# Designing a minibinder against a bacterial acylphosphatase

Our target is a bacterial acylphosphatase: MSEIRKRIVFYGRVQGVGFRYTAKYLAQSLQLTGWVKNEWDGTVTMEIQGREPMINKLLVGLNQGHFITIEGMDTEEIPLEKESSFTVR

We start from this minibinder: MTKEEVYKKLLEYGKELEEVDENEELSEEEKMEFIDSIYNVAYVLLDMLPELKELAEKVKEISEEYFKNFNPEEIIKKFKEIVEELKQ

The two are predicted to dock like this:
């Protein structure tokens, strides 16, 4: 079982459009941990940890929302952390 | 994740959709954003199981058709029909 952790900054119409709800429900169902936060500049930052195929499924789900428009993502792999949940900050 | 676990999750989501629809403190836009989120999650969960992929595509088709019209009552009704079909 190989887990990775990513920090992702999402650009576009990503705040206030069900983004954090979708991320939370998907992460809980896919057994992913981390957090998601709206930033002051209109972007959303997420740290997400777990099996990479499950992280990819979460990203697919976010991209399919009718109110969400992801225009870009900055992704960085970061060190693993001890976490038991996925939270909205 | 098993078919039974997906069924239980979607049944729970159906009840949450009813509670959101009945919540007078939420705007219609906020209700539609929540409904859209639940449809997206349902699609992902259904699509994970080969035996449910046809139902997953039906969920996606319903979502695309009805969100163009922004009719939350009809969209919630269709979600419950999907849950009932999954029960079989």
């Amino acid at each position: 079982m190989s887990e990775i952790r990513k920090r992702i900054v999402f650009y576009g119409r990503v705040q206030g459009v069900g983004f954090r709800y979708t991320a939370k429900y998907l992460a809980q169902s896919l057994q992913l941990t981390g957090w998601v936060k709206n930033e002051w500049d209109g972007t959303v930052t997420m740290e997400i940890q777990g099996r990479e195929p499950m992280i990819n499924k979460l990203l697919v789900g976010l991209n399919q929302g009718h109110f969400i428009t992801i225009e870009g993502m900055d992704t960085e792999e970061i060190p693993l952390e001890k976490e038991s949940s996925f939270t909205v900050r | 994740m098993t078919k039974e676990e997906v069924y239980k999750k979607l049944l729970e989501y159906g009840k949450e959709l009813e509670e959101v629809d009945e919540n007078e403190e939420l705007s219609e836009e906020e209700k539609m954003e929540f409904i859209d989120s639940i449809y997206n999650v349902a699609y992902v969960l259904l699509d994970m199981l080969p035996e449910l992929k046809e139902l997953a595509e039906k969920v996606k088709e319903i979502s695309e058709e009805y969100f163009k019209n922004f009719n939350p009552e009809e969209i919630i009704k269709k979600f419950k029909e999907i849950v009932e079909e999954l029960k079989q």

Every structure and every effect on binding that follows is a computed prediction, and none is a measurement.

## Helix 2 and the target's helical face

The starting design is our template, a role that passes to any candidate that improves on it. We begin with the edit V41W, in binder helix 2, where the valine rests against target Y25 and L26. Assuming the binder acquires it, the complex is predicted to be far less stable. No reliable bound arrangement emerges, probably because the indole is too big for the space that valine fills.

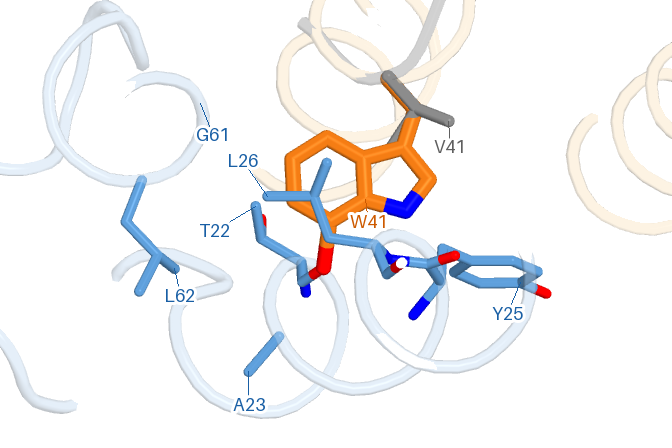
V41W beside target T22, Y25 and L26, with the old side chain in gray, the new one in orange and target residues in blue. Only one of the repeated predictions is pictured each time, with dashes for its possible hydrogen bonds; the discussion ignores those that don't recur across predictions.

Next come E16D and S37D. Binder E16, on helix 1, hydrogen-bonds to target Y25, while binder S37, on helix 2, bonds to target T22 and the G18 backbone. By prediction, this candidate may well bind far less tightly than the template. Its placement is uncertain. Aspartate may be too short at 16, or may bury a charge at 37.

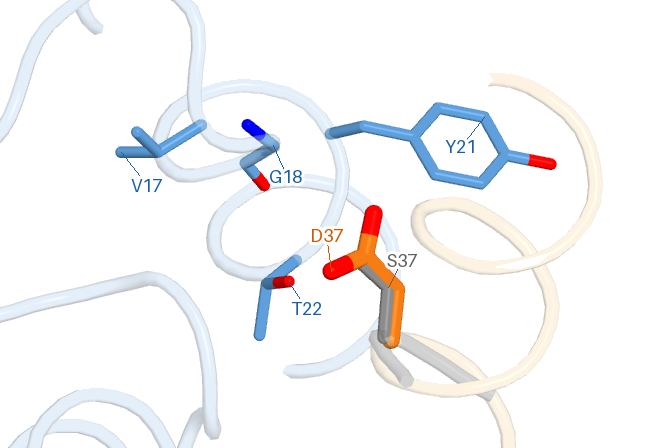
S37D near target G18, Y21 and T22.

Now take S37K, which replaces the same hydrogen-bonding serine, together with S63E, where helix 3 grazes target H66. The modelled interaction loses a great deal of strength against the template. Again there is no dependable pose. Neither candidate isolates position 37, but both fit the idea of a tight site that needs a small side chain.

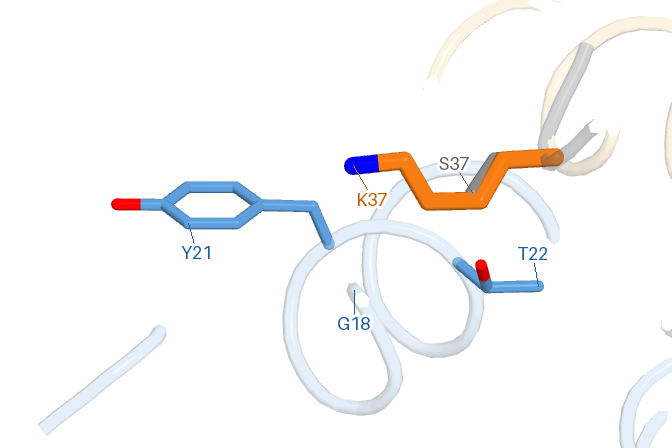
S37K near target G18, Y21 and T22.

Farther along helix 2 we have Y43F and V44E. The tyrosine lies against target Q64, and the valine against target L26. My guess, from the prediction, is that the pair greatly weakens binding. We get no trustworthy contacts to inspect, though a carboxylate beside a leucine is a plausible cost. The template stays as it is.

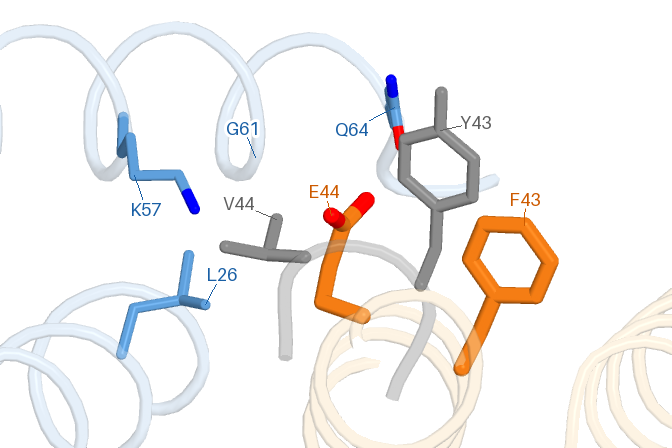
V44E and Y43F with target L26, K57 and Q64.

## Around the target's H66 loop

K60R and F67I both sit in helix 3. Binder K60 only brushes target Q64, while binder F67 leans on the target's H66 and its own F67. With these edits, the complex is predicted to be about as stable as before. Binder I67 keeps both partners, R60 makes no lasting contact, and F34 picks up target Y21. The loop apparently accepts a nonaromatic neighbor, but we keep the template.

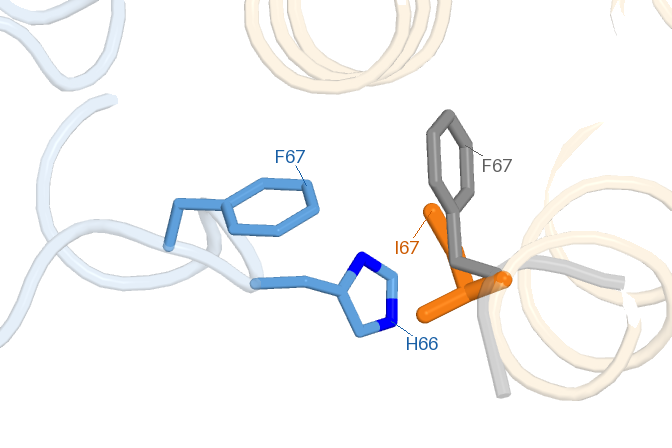
Binder F67I against target H66 and F67.

F67M changes that same contact with the target loop. It comes with F70Y, at a binder loop position that has no steady partner. This candidate is expected to bind about as tightly as the template. The methionine still covers target H66 and F67, so another hydrophobic side chain seems to serve. Binder F34 gains target Y21, while binder D36 and S37 lose their packing against target G65 and T22, respectively. Neither edit is kept.

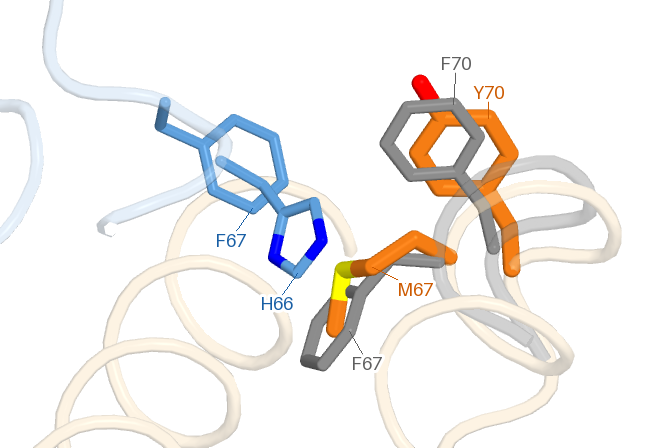
Binder F67M and F70Y with target H66 and F67.

Consider N40A with V59F. On helix 2, N40 skims target G61, Q64, G65 and H66; on helix 3, V59 has no consistent target contact. The computed interaction keeps roughly the strength of the template. The alanine settles against target Q64 and the phenylalanine finds no partner, which suggests that the amide at 40 contributes little. We leave the template unchanged.

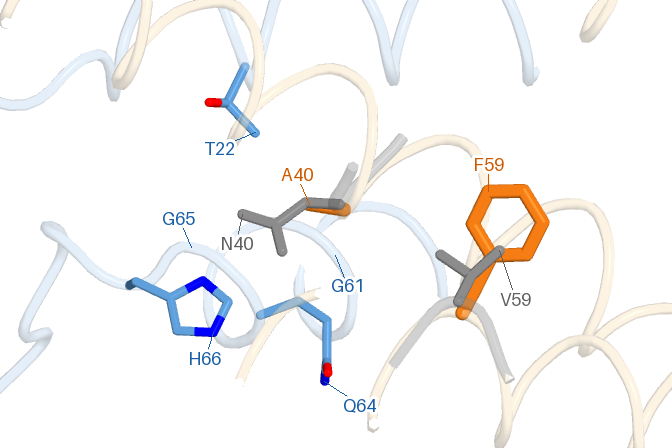
N40A and V59F with target G61, Q64, G65 and H66.

V44L and F67W enlarge two binder residues, the first touching target L26 and the second target H66 and F67. The prediction is that together they weaken binding. The binder can no longer be placed with confidence. Extra bulk may crowd either site, and we cannot tell which.

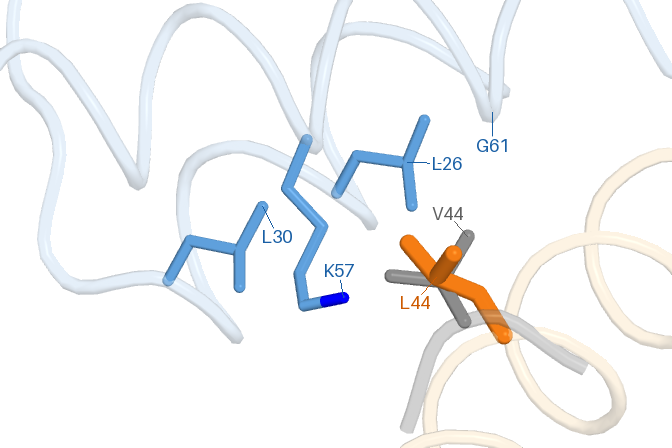
V44L near target L26, L30 and K57.

## The two ends of the interface

N40A returns, again removing the amide that skims the target around Q64. Its companion is K9L, where helix 1 just reaches target S29. Assuming the binder acquires both, the complex is predicted to be more stable. Binder L9 now packs against target S29, A40 against Q64, and F34 against Y21, although binder Y13 loses its hydrogen bond to S29. The earlier neutral result with N40A points toward the leucine's closer fit, but K9L is never tested alone. This candidate becomes the template.

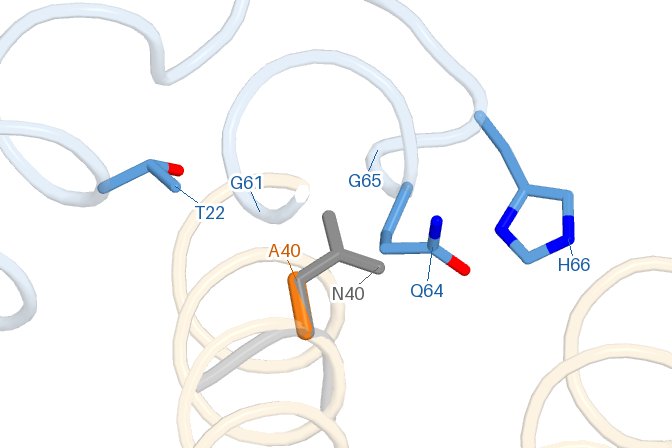
N40A beside target G61, Q64, G65 and H66.

L11E and M48E introduce two acids. Binder L11, in helix 1, has no regular target contact, whereas M48, in helix 2, nestles among target L30, M54 and K57. As modelled, this candidate may well bind less tightly than the template. The glutamate at 48 forms a salt bridge with target K57 but gives up L30 and M54. The charge pair probably fails to repay that lost hydrophobic packing.

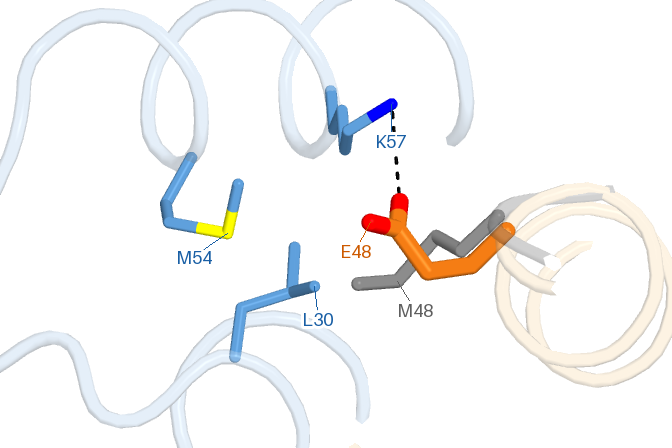
M48E among target L30, M54 and K57.

Now for E33L and Y43N, both in helix 2. The glutamate lies against target V17 and F67, and the tyrosine against target Q64. The predicted interaction gains strength over the template. Binder L33 keeps the same two neighbors, N43 hydrogen-bonds to target Q64, and binder Y13 recovers its bond to target S29. Each edit plausibly improves a chemical match, hydrocarbon to hydrocarbon and amide to amide. We carry both forward.

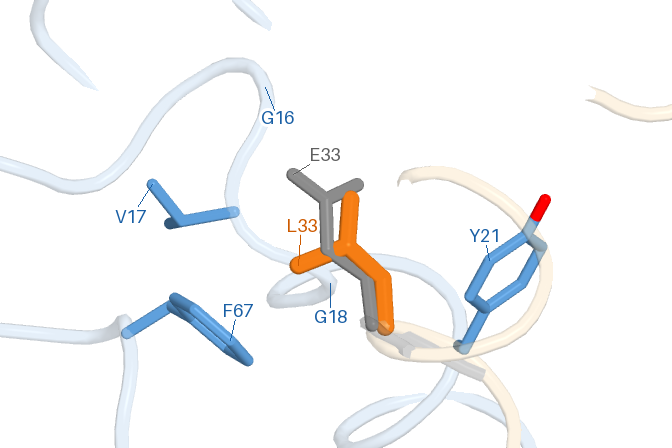
E33L beside target V17, G18, Y21 and F67.

In the same helix, M32H changes a residue that lightly touches target F67, and L45N changes one resting on target S29. I expect from the calculation that the pair weakens binding sharply. Binder H32 packs against target F67, N45 hydrogen-bonds to S29, and V44 reaches L30. However, binder L9 loses target S29, and Y13 loses both Y25 and S29. The local gains seem to come at the expense of helix 1.

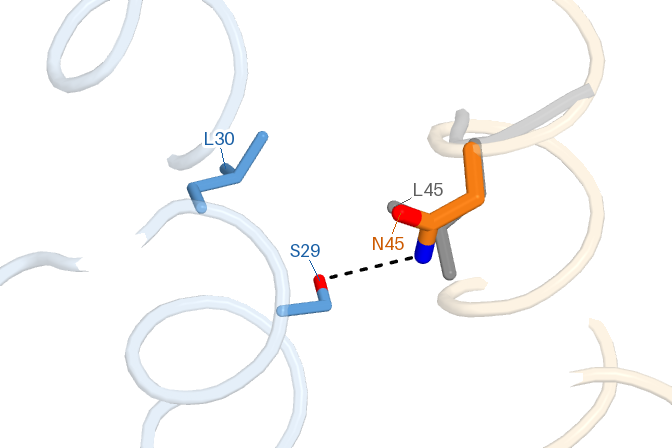
L45N next to target S29 and L30.

## The surface between target Y25 and F67

E16L replaces the glutamate that packs and hydrogen-bonds with target Y25, and V44W replaces the valine on target L26. With both, the complex is predicted to be far less stable. The tryptophan spreads across target L26, L30, K57, G61 and Q64. Yet binder L16 hardly reaches Y25, binder Y13 and F34 lose that ring, and Y13's bond to target S29 goes too. A bulky residue may wedge the surfaces apart, though the missing glutamate could also matter.

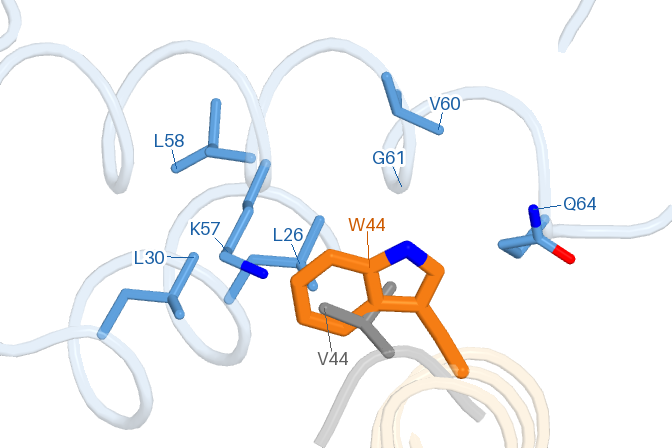
V44W among target L26, L30, K57, G61 and Q64.

Next are D36E and A40G. Binder D36 fits against target G65, H66 and F67, hydrogen-bonding to both the backbone and side chain of H66; binder A40 touches target Q64. This candidate is predicted to bind much less tightly than the template. The glutamate keeps all the aspartate's contacts, while the glycine loses Q64. That hardly explains so large a drop. Glycine may destabilize the helix, or the longer acid may be strained.

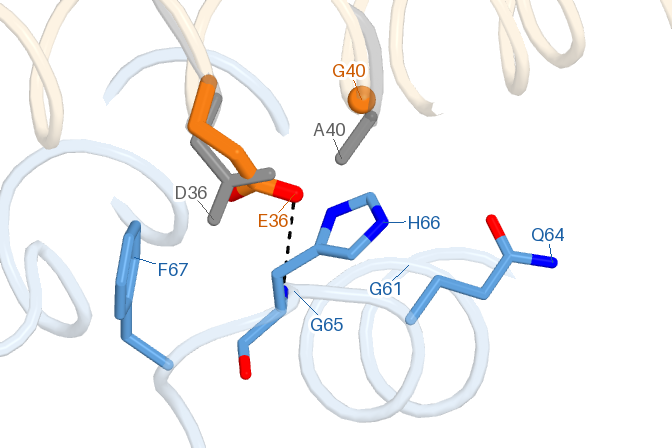
D36E and A40G with target Q64, G65, H66 and F67.

L33Y and V44Q alter the leucine on target V17 and F67 and the valine on target L26. The computed interaction loses much of the template's strength. No convincing pose remains, so I can only suggest that tyrosine is too large at 33, or glutamine too polar at 44.

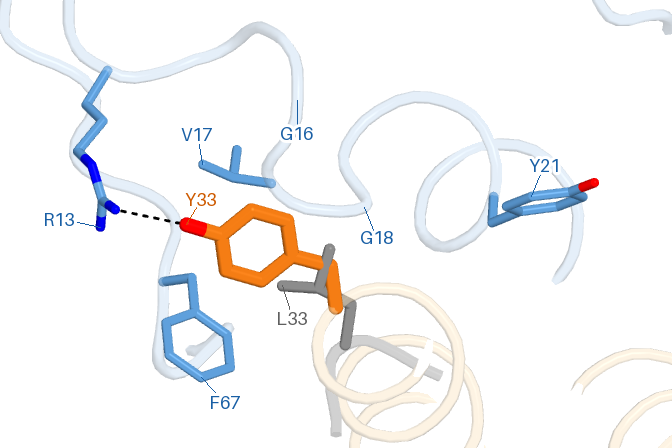
L33Y near target V17, G18, Y21 and F67.

Y13R removes a ring that packs against target Y25 and hydrogen-bonds to S29, and N43T removes the amide bonded to target Q64. My reading of the prediction is that they weaken binding. The arginine still touches Y25, but the threonine scarcely meets Q64. Both hydrogen bonds disappear, which probably accounts for the decline. The template stands.

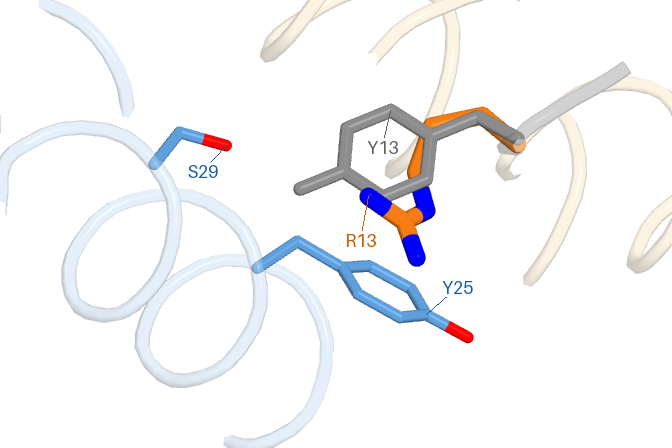
Y13R beside target Y25 and S29.

F34I is a single edit in helix 2, where the phenylalanine meets target Y21 and Y25. Assuming the binder acquires it, the complex is predicted to be more stable. Isoleucine keeps both tyrosines, binder L33 adds target G18 and Y21, and binder Y13 gains a hydrogen bond to the Y25 backbone. The smaller side chain likely lets its neighbors settle closer. F34I joins the template.

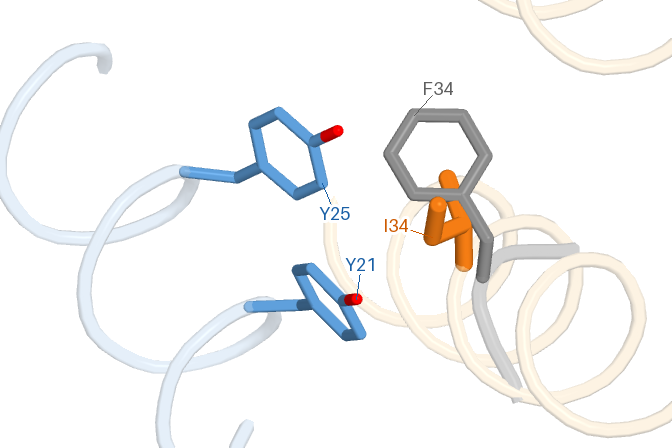
F34I against target Y21 and Y25.

D36N neutralizes the aspartate bonded to target H66, and I38V trims a side chain lying on target Y25. By prediction, this candidate may well bind far less tightly than the template. Binder V38 retains Y25. N36 keeps its bond to the H66 backbone but loses the side-chain bond and the contact with target G65, while binder N43 stops packing against target Q64. I suspect that the histidine prefers a carboxylate, though the two edits cannot be separated. Neither is kept.

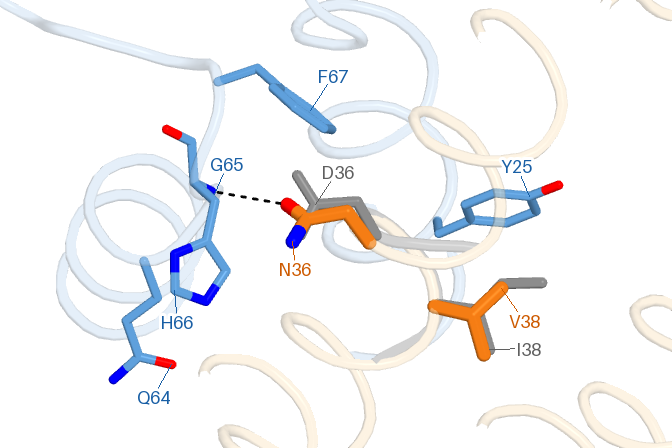
D36N and I38V with target Y25, Q64, G65 and H66.

## The whole interface

The best design carries K9L, E33L, F34I, N40A and Y43N. It is predicted to bind far better than the start, with a confidently modelled interface.

Its sequence is: MTKEEVYKLLLEYGKELEEVDENEELSEEEKMLIIDSIYAVANVLLDMLPELKELAEKVKEISEEYFKNFNPEEIIKKFKEIVEELKQ

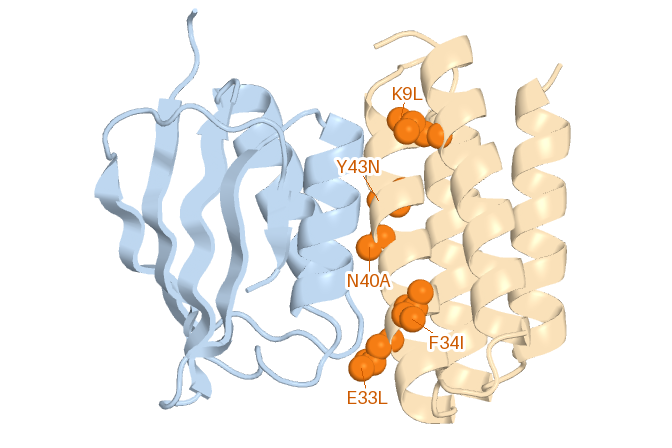
The final complex, with the target in pale blue, the binder in pale orange and side chains that differ from the start as orange spheres.

So what does this target want? In the predictions, binder helix 2 carries most of the interface. They favor medium-sized aliphatic residues at 33 and 34, against target V17, Y21, Y25 and F67. They also favor compact valines at 41 and 44 on target L26, and hydrophobic L45 and M48 around target S29, L30 and M54.

The favored polar residues have specific partners: binder D36 with target H66, S37 with G18 and T22, and N43 with Q64. Alanine suits position 40. From helix 1, L9, Y13 and E16 hold the target's Y25 and S29, while position 67 in helix 3 accepts phenylalanine, isoleucine or methionine.

Most of these preferences come from paired edits, so they remain inferences. With that caution, the predictions argue against tryptophan at 41 or 44, charge at 37, glycine at 40, replacing the aspartate at 36, and trading hydrophobic packing at 44, 45 or 48 for a polar group.